The target was an SbsA Ig-like domain-containing protein from Spirosoma telluris, of which the sequence used may represent a single domain. Its binding site comprised strands and adjoining loops that presented exposed backbone, hydrophobic side chains and several basic residues.

Target sequence: MIGMAPFENGAQSVSTSTSVVTLRFSQKMDTRYYSFGKGPLGIESMARVKRLLGFSEDAKSFSFELEVKPNQRCQLMIGSSFRNENGDRLKPYLIDFKTID

The binder was a 122-residue nanobody, with the starting sequence: QVQLQESGGGLVQAGGSLRLSCAASGNIGSIKRGGWYRQAPGKERELVAGIDARDRTNYADSVKGRFTISRDNAKNTVYLQMNSLKPEDTAVYYCAVSPFYGSPYSDDYDYWGQGTQVTVSS

Predicted complex (target, then binder):
Amino acid sequence: MIGMAPFENGAQSVSTSTSVVTLRFSQKMDTRYYSFGKGPLGIESMARVKRLLGFSEDAKSFSFELEVKPNQRCQLMIGSSFRNENGDRLKPYLIDFKTID
Amino acid sequence: QVQLQESGGGLVQAGGSLRLSCAASGNIGSIKRGGWYRQAPGKERELVAGIDARDRTNYADSVKGRFTISRDNAKNTVYLQMNSLKPEDTAVYYCAVSPFYGSPYSDDYDYWGQGTQVTVSS
């Protein structure tokens, strides 16, 4: 199971001052695997990952720094390479939000 | 639209070398991850090599020491240098690339090539 912070997925008024996103997992993850991908709106709507912060020490969260532009729809696919220690793959998870000025 | 252009495959004698190239064109931006996969007849597609944005690499055990993956960010191209080729390396080789960060172990690429045949005769 996955959750994210500091905003809810699908939010329509995300501040452009938001820079770090944290994904939360219900199980300990295999830290060898991480990937991002394009969303269905294509590369022009992609949120840019500015920097990887990586997995937490307990391997139950993953953080990265976004670069976002104001008043845009932004998408970022959390890739299907993510998996727990048993090899169970994460369901593809589309981050999809709008920024506000 | 993104296109991958694979080249460098062909027929080679055992012990020989080939260099595969995979050039990306179109609206892709800079490649952050690259990989090479291969599929022999009757077998599942398998990882050969992966490379990330920091040039960290992952190789299948069967090719370590013989194959080298590299990338040229200025040309948006990923390479596979294959040395000391063996008949068991015979396969269709697929390149895969992504403009997004990921580990060299990850197999979910955004763009895949059509494949190039490598045949190693004994």

Residues were numbered sequentially along each chain, not by an antibody scheme. All structures and binding changes were computed, not measured, and reflect how a structure prediction model judged each variant's interface.

The starting design engaged the site through CDR3. Binder P99, F100 and Y101 met hydrophobic residues including target F36, I43, M46, V49 and L52, while Y101 and S103 paired backbone to backbone with target F36 and Y34. Binder D107 and D108 hydrogen-bonded to target S81, and D107 formed a salt bridge with target R89. In each round, replacements were made in the incumbent, the best design so far, and the variant was compared with it.

In round 1, D110A lowered predicted binding. Binder D110, in CDR3, had lain against target K38 and hydrogen-bonded to its backbone. Alanine kept no steady contact, and binder Y111 also lost its hold on K38. The carboxylate probably helped secure this end of the loop beside a basic residue. The starting design remained the incumbent.

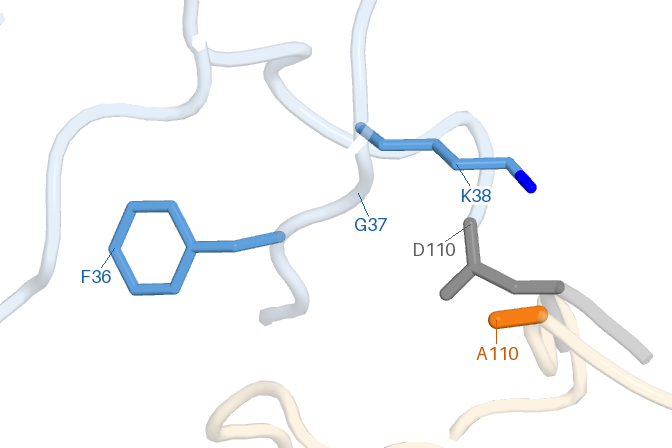
D110A near target F36, G37 and K38, with the old side chain in gray, the new one in orange and target residues in blue. Throughout, dashed lines are the polar contacts of just the one model drawn; the text follows the consensus of the predictions, so the two can differ.

In round 2, G102Y made predicted binding much weaker and was discarded. Binder G102 had only brushed target Y34 and S35, and the tyrosine variant could not be placed on the target with confidence. The glycine sat between the backbone-pairing residues Y101 and S103, where there may have been no room for a ring, or where the loop may have needed glycine's conformational freedom.

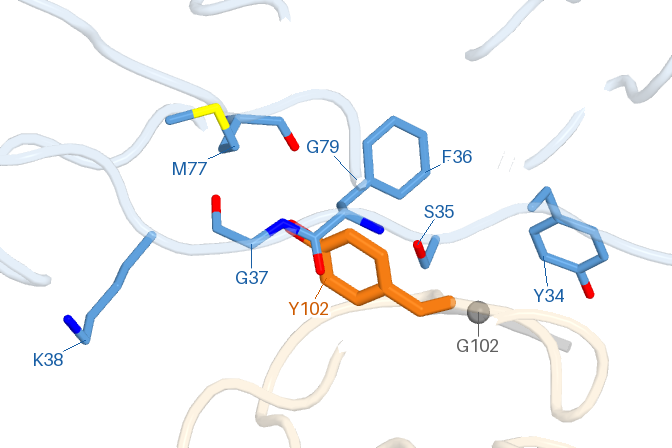
G102Y, overlaid on the earlier pose, with target Y34 to K38, M77 and G79.

In round 3, F100Y+S106A+Y111W came out ahead in the prediction and became the incumbent. Within CDR3, Y100 kept the phenylalanine's contacts with target F36, G37, K38 and M46 and also reached L76. A106 gave up the serine's hydrogen bond to the target Y34 backbone, while W111 lay against K38 as the tyrosine had. Binder R33, in CDR1, gained a hydrogen bond to the target F36 backbone, and binder D108 lost part of its contact with S81. This round alone could not apportion the credit.

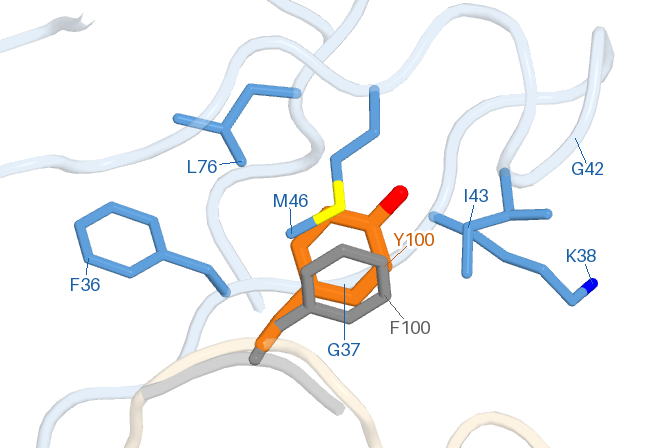
F100Y among target F36, G37, K38, G42, I43, M46 and L76.

In round 4, the binder bearing Y100L+S103I+A106N was predicted to hold the target far less well, and was dropped. No reliable binding mode emerged. Leucine removed the flat ring at 100, isoleucine removed the hydroxyl that had bonded to the target R32 backbone, and asparagine added bulk beside target Y34 and S35. Any of these could have been responsible.

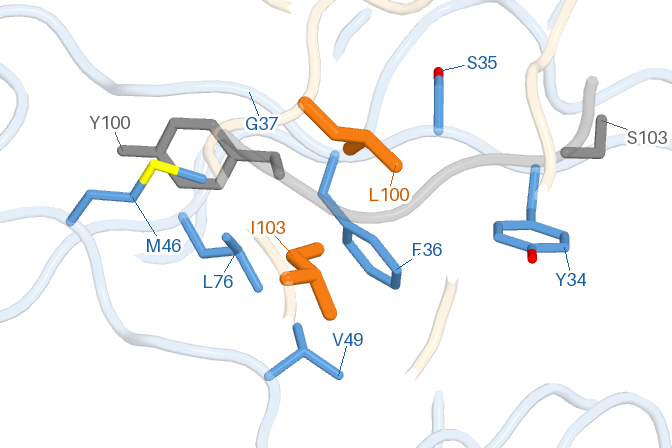
Y100L and S103I with target Y34 to G37, M46, V49 and L76.

In round 5, the computed outcome of Y105R was an improvement, and the replacement was carried forward. Like the tyrosine, this CDR3 arginine rested against target R32 and Y33, although it brought a positive charge close to R32. Binder S103 gained a further hydrogen bond to the target Y34 backbone. Arginines can stack against aromatic rings and even against each other, so such packing, together with the new bond, may have outweighed the repulsion.

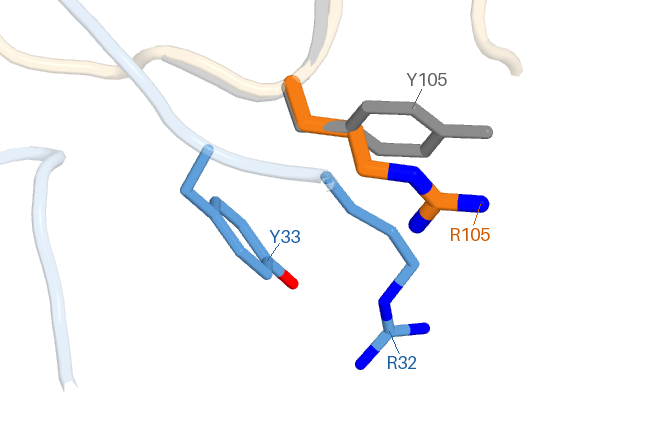
Y105R beside target R32 and Y33.

In round 6, I28W raised predicted binding and was adopted. The isoleucine, in CDR1, had only grazed target I43, whereas tryptophan packed against it. The larger ring system presumably bridged the gap and covered more of a hydrophobic loop residue that binder P99 already touched.

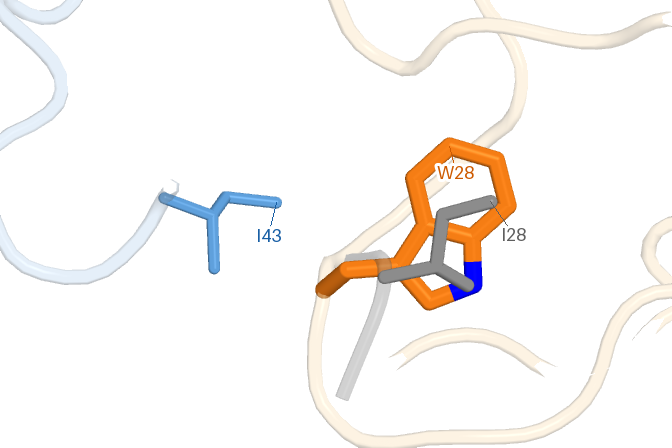
I28W beside target I43.

In round 7, Y100F made predicted binding weaker, so the tyrosine stayed. Phenylalanine touched the same target residues, including L76. Binder P99 lost target I43, while binder W111 picked it up and binder D108 came against target G79. The comparison supported tyrosine at 100, but no hydrogen bond to the target explained the preference; the hydroxyl may have subtly influenced how the loop was seated.

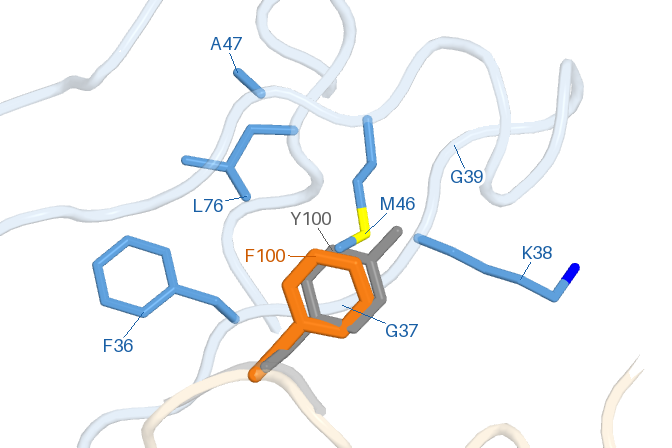
Y100F with target F36 to G39, M46, A47 and L76.

In round 8, G102A+S103N+A106K fell far behind the incumbent in the prediction, and no well-defined complex was obtained. All the replacements enlarged small CDR3 residues that lay along target Y34 and S35. Crowding of the backbone pairing was a plausible cause, as was loss of the S103 hydroxyl or the added positive charge on a basic surface, but these could not be separated.

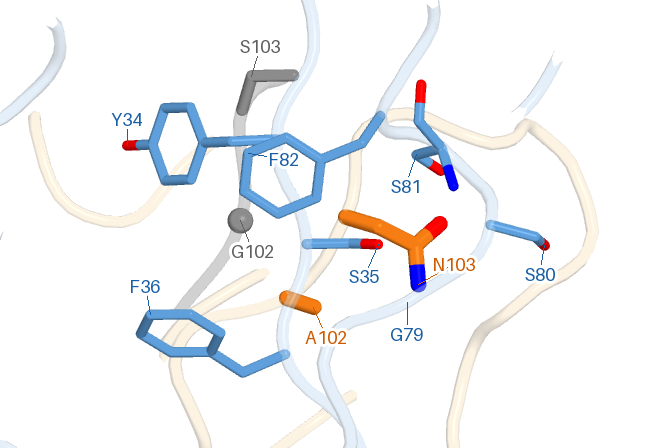
S103N and G102A, overlaid on the earlier pose, with target Y34 to F36 and G79 to F82.

In round 9, the binder bearing D52E was predicted to hold the target about as well as the incumbent, which was retained. Aspartate and glutamate alike made only marginal contact with target Y34 from CDR2. This peripheral position apparently had room for a longer side chain of the same charge but gained nothing from it.

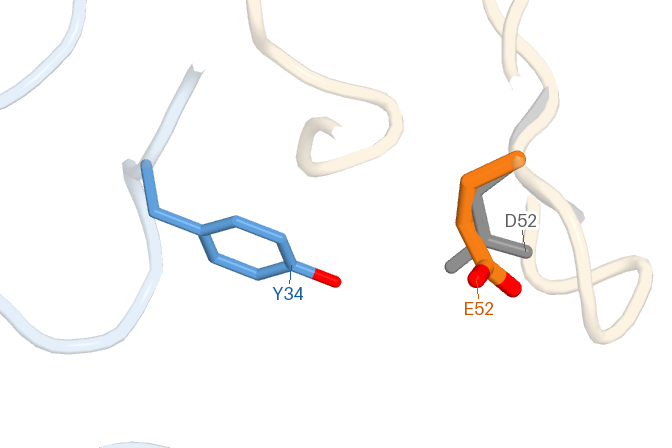
D52E near target Y34.

In round 10, the computed outcome of D52S+G102I+D108S was a large loss, and the variant was rejected. Its position on the target was uncertain. Binder D108 had hydrogen-bonded to target S35, S81 and the S80 backbone, a network that the shorter, neutral serine was unlikely to reproduce. However, the variant also lost the acid at 52 and carried a branched side chain in place of G102, so the cause remained open.

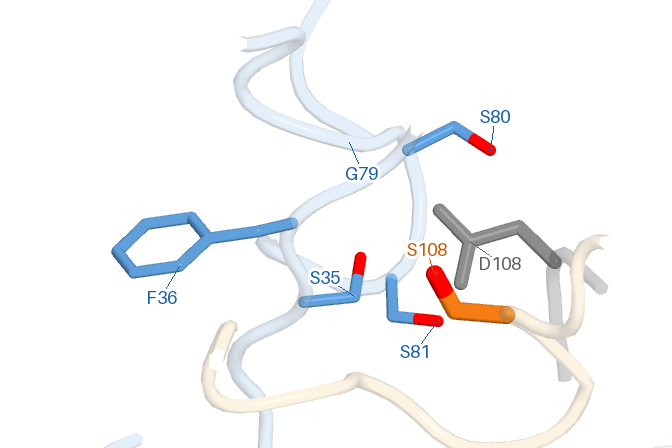
D108S, overlaid on the earlier pose, with target S35, F36, G79, S80 and S81.

In round 11, A106L sharply lowered predicted binding and was not kept. Alanine had lightly touched target Y34, S35 and S81, but leucine retained only a slight contact with S81. Binder S103 no longer packed against target Y34, and binder R105 moved away from target R32. The leucine seemed too large for the space and probably displaced the neighboring stretch of CDR3.

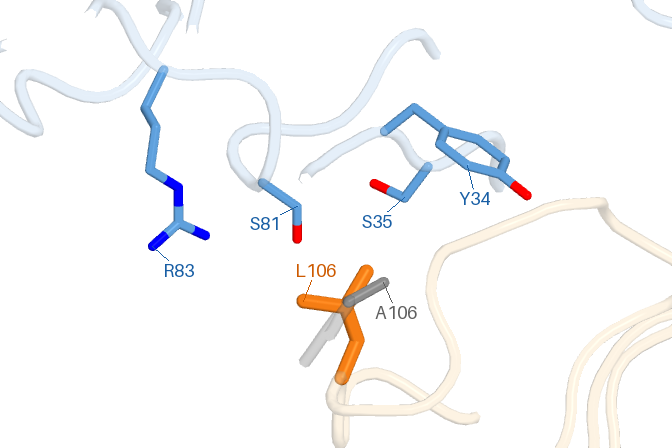
A106L with target Y34, S35, S81 and R83.

In round 12, Y100F+R105Y+A106S, which restored the starting residues at these positions, made predicted binding much weaker. F100 kept the contacts of Y100, Y105 lay against target R32 and Y33, and S106 regained its hydrogen bond to the target Y34 backbone. Binder S103 lost its extra bond to that backbone, and binder P99 lost target I43. The result agreed with the separate comparisons at 100 and 105, and the incumbent stood.

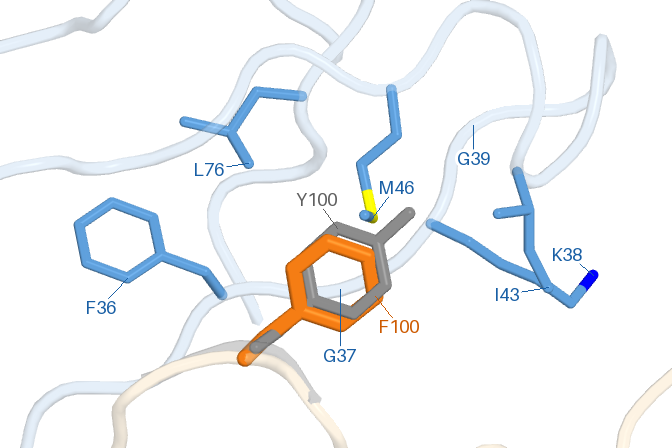
Y100F with target F36 to G39, I43, M46 and L76.

In round 13, R33K+Y100R+G102L was predicted to trail the incumbent by a wide margin, and the model found no convincing arrangement for the complex. Binder R33 had bonded to the target F36 backbone, which lysine might not have reached. Arginine at 100 put a positive charge in a largely hydrophobic patch beside target K38, and leucine again filled the glycine position. No single replacement could be blamed.

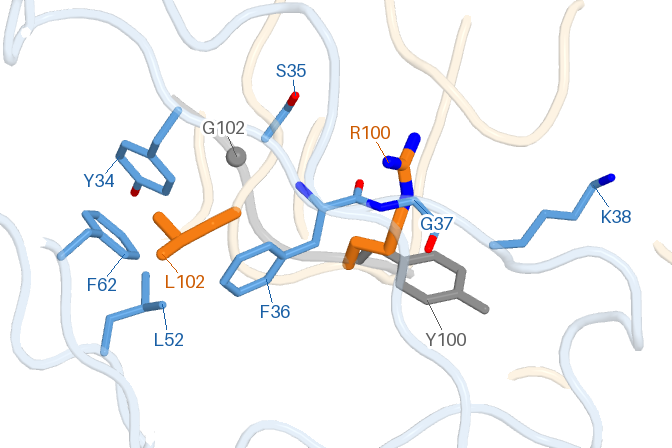
Y100R and G102L, overlaid on the earlier pose, with target Y34 to K38, L52 and F62.

In round 14, the binder bearing S103G+D107S+D108Y was predicted to engage the target far more poorly and was set aside. It could not be docked with confidence. The replacements removed the hydroxyl that bonded to the target R32 and Y34 backbone, the charge that paired with target R89, and the carboxylate that served target S35, S80 and S81. Together they probably stripped away too much of the polar interface.

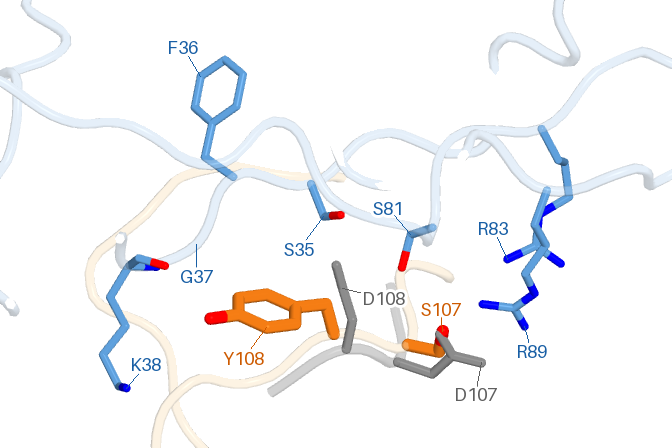
D108Y and D107S, overlaid on the earlier pose, with target S35 to K38, S81, R83 and R89.

In round 15, the computed outcome of Y101F+R105N+D108E was a loss, leaving the incumbent unchanged. F101 kept its backbone bond to target F36 and its contacts with V49 and L52, but no longer packed against F36. N105 stayed against target Y33 and bonded to the R32 backbone, while E108 kept the bonds to target S35 and S81 but not S80. Binder S103 gained contact with target Y33, and binder P99 lost I43. These fairly modest substitutions preserved the binding mode but apparently loosened the fit.

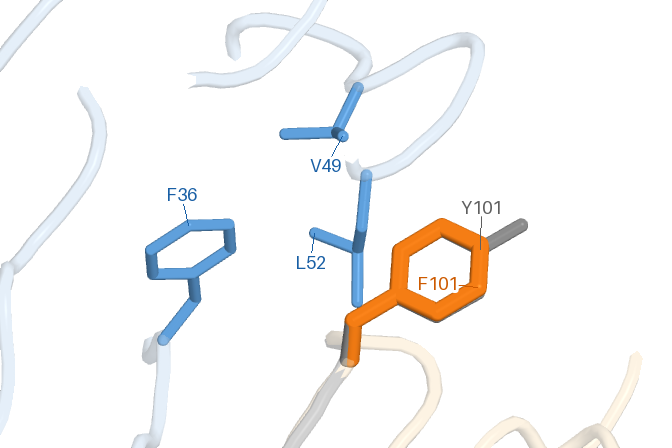
Y101F with target F36, V49 and L52.

In round 16, D52S lowered predicted binding, and the aspartate was retained. Serine lost the marginal contact with target Y34, although binder D108 and W111 gained contacts with target G79 and I43, respectively. The contacts did not readily explain the decline. Since glutamate had been tolerated, the negative charge may have mattered, either for the basic target surface or for the binder's own loop structure.

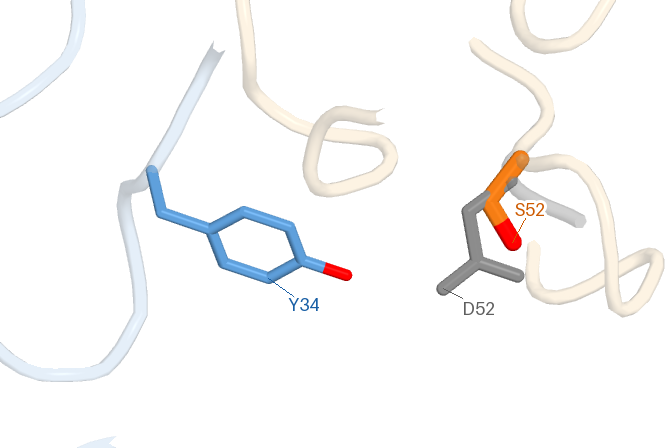
D52S near target Y34.

In round 17, P99F made predicted binding weaker and was rejected. The proline, near the start of CDR3, had rested against target I43. Phenylalanine lost that contact and only skimmed target M46, while binder R105 lost its packing against target R32. That distant change suggested that the proline helped set the shape of the loop.

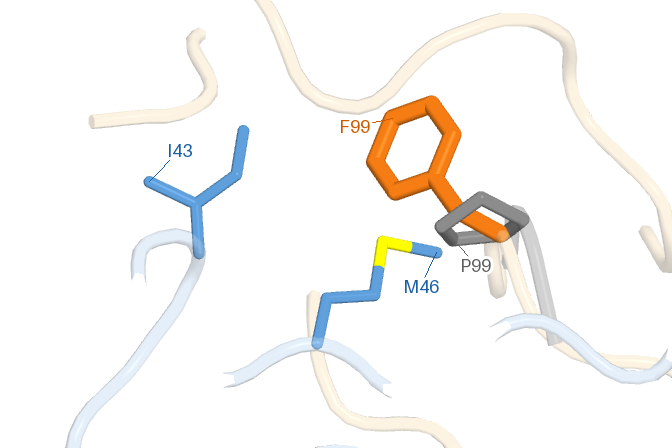
P99F with target I43 and M46.

In round 18, A106S came out behind the incumbent in the prediction, so alanine stayed. Both residues lightly touched target Y34, S35 and S81, and this time the serine made no hydrogen bond to the target. The contacts therefore offered little explanation, although an unpaired hydroxyl in a confined space could have been costly.

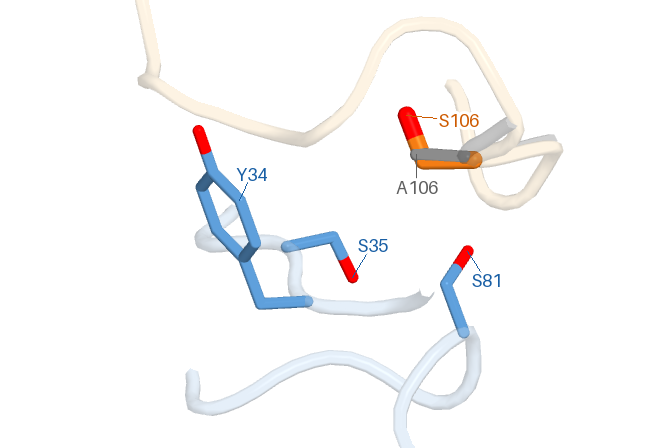
A106S with target Y34, S35 and S81.

In round 19, the binder bearing P99M was predicted to hold the target much less well and was discarded. Like phenylalanine, methionine gave up target I43 for a glancing contact with M46. Hydrophobicity alone was evidently insufficient here, and the compact, rigid proline ring probably supplied both the local fit and a backbone constraint.

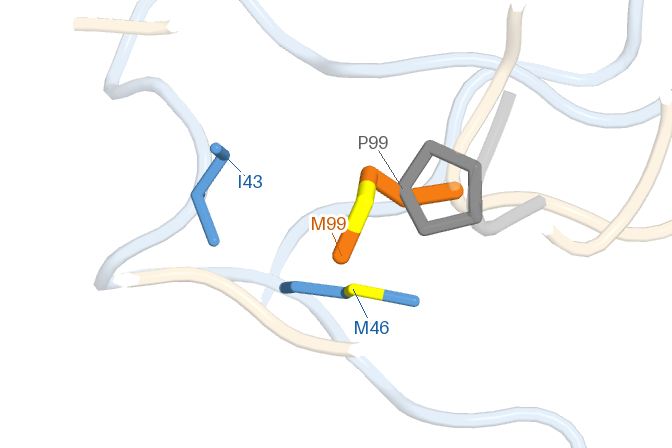
P99M with target I43 and M46.

The best design overall was the incumbent established in round 6, which carried I28W+F100Y+Y105R+S106A+Y111W. Its interface was modelled with confidence, and it was predicted to bind far better than the starting design.

Final sequence: QVQLQESGGGLVQAGGSLRLSCAASGNWGSIKRGGWYRQAPGKERELVAGIDARDRTNYADSVKGRFTISRDNAKNTVYLQMNSLKPEDTAVYYCAVSPYYGSPRADDYDWWGQGTQVTVSS

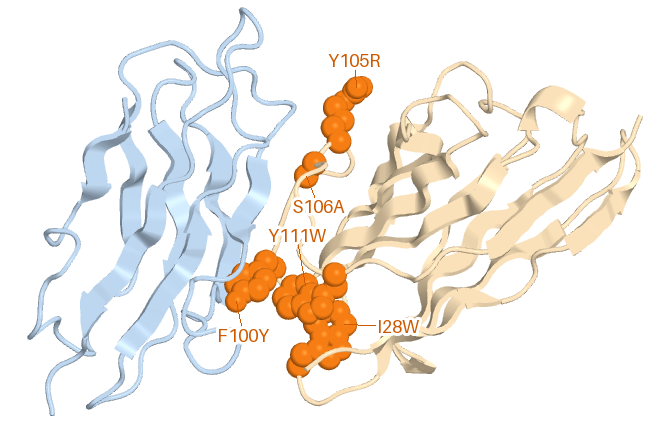
The final complex, with the target in pale blue, the binder in pale orange and the side chains that differ from the start as orange spheres.

Taken together, the predictions favored a CDR3 that paired with the backbone of target Y34 and F36 through binder S103 and Y101, with small residues nearby: glycine at 102 and alanine at 106. The hydrophobic surface was best served by tyrosine at 100 against target F36, M46 and L76, and by proline at 99 and tryptophan at 28 against target I43, with Y101 covering V49 and L52. Arginine was preferred to tyrosine at 105 despite the nearby target R32.

The favored design also placed acidic residues around this core: D110 at target K38, D107 at R89 and S81, D108 at S35, S80 and S81, and an acid at 52, where glutamate did about as well as aspartate. Binder R33, Y101, S103, D107, D108 and W111 were changed only in combinations, so their individual contributions were less certain. The predictions argued against added bulk at 102 or 106, replacement of P99, and removal of the carboxylates at 52 and 110.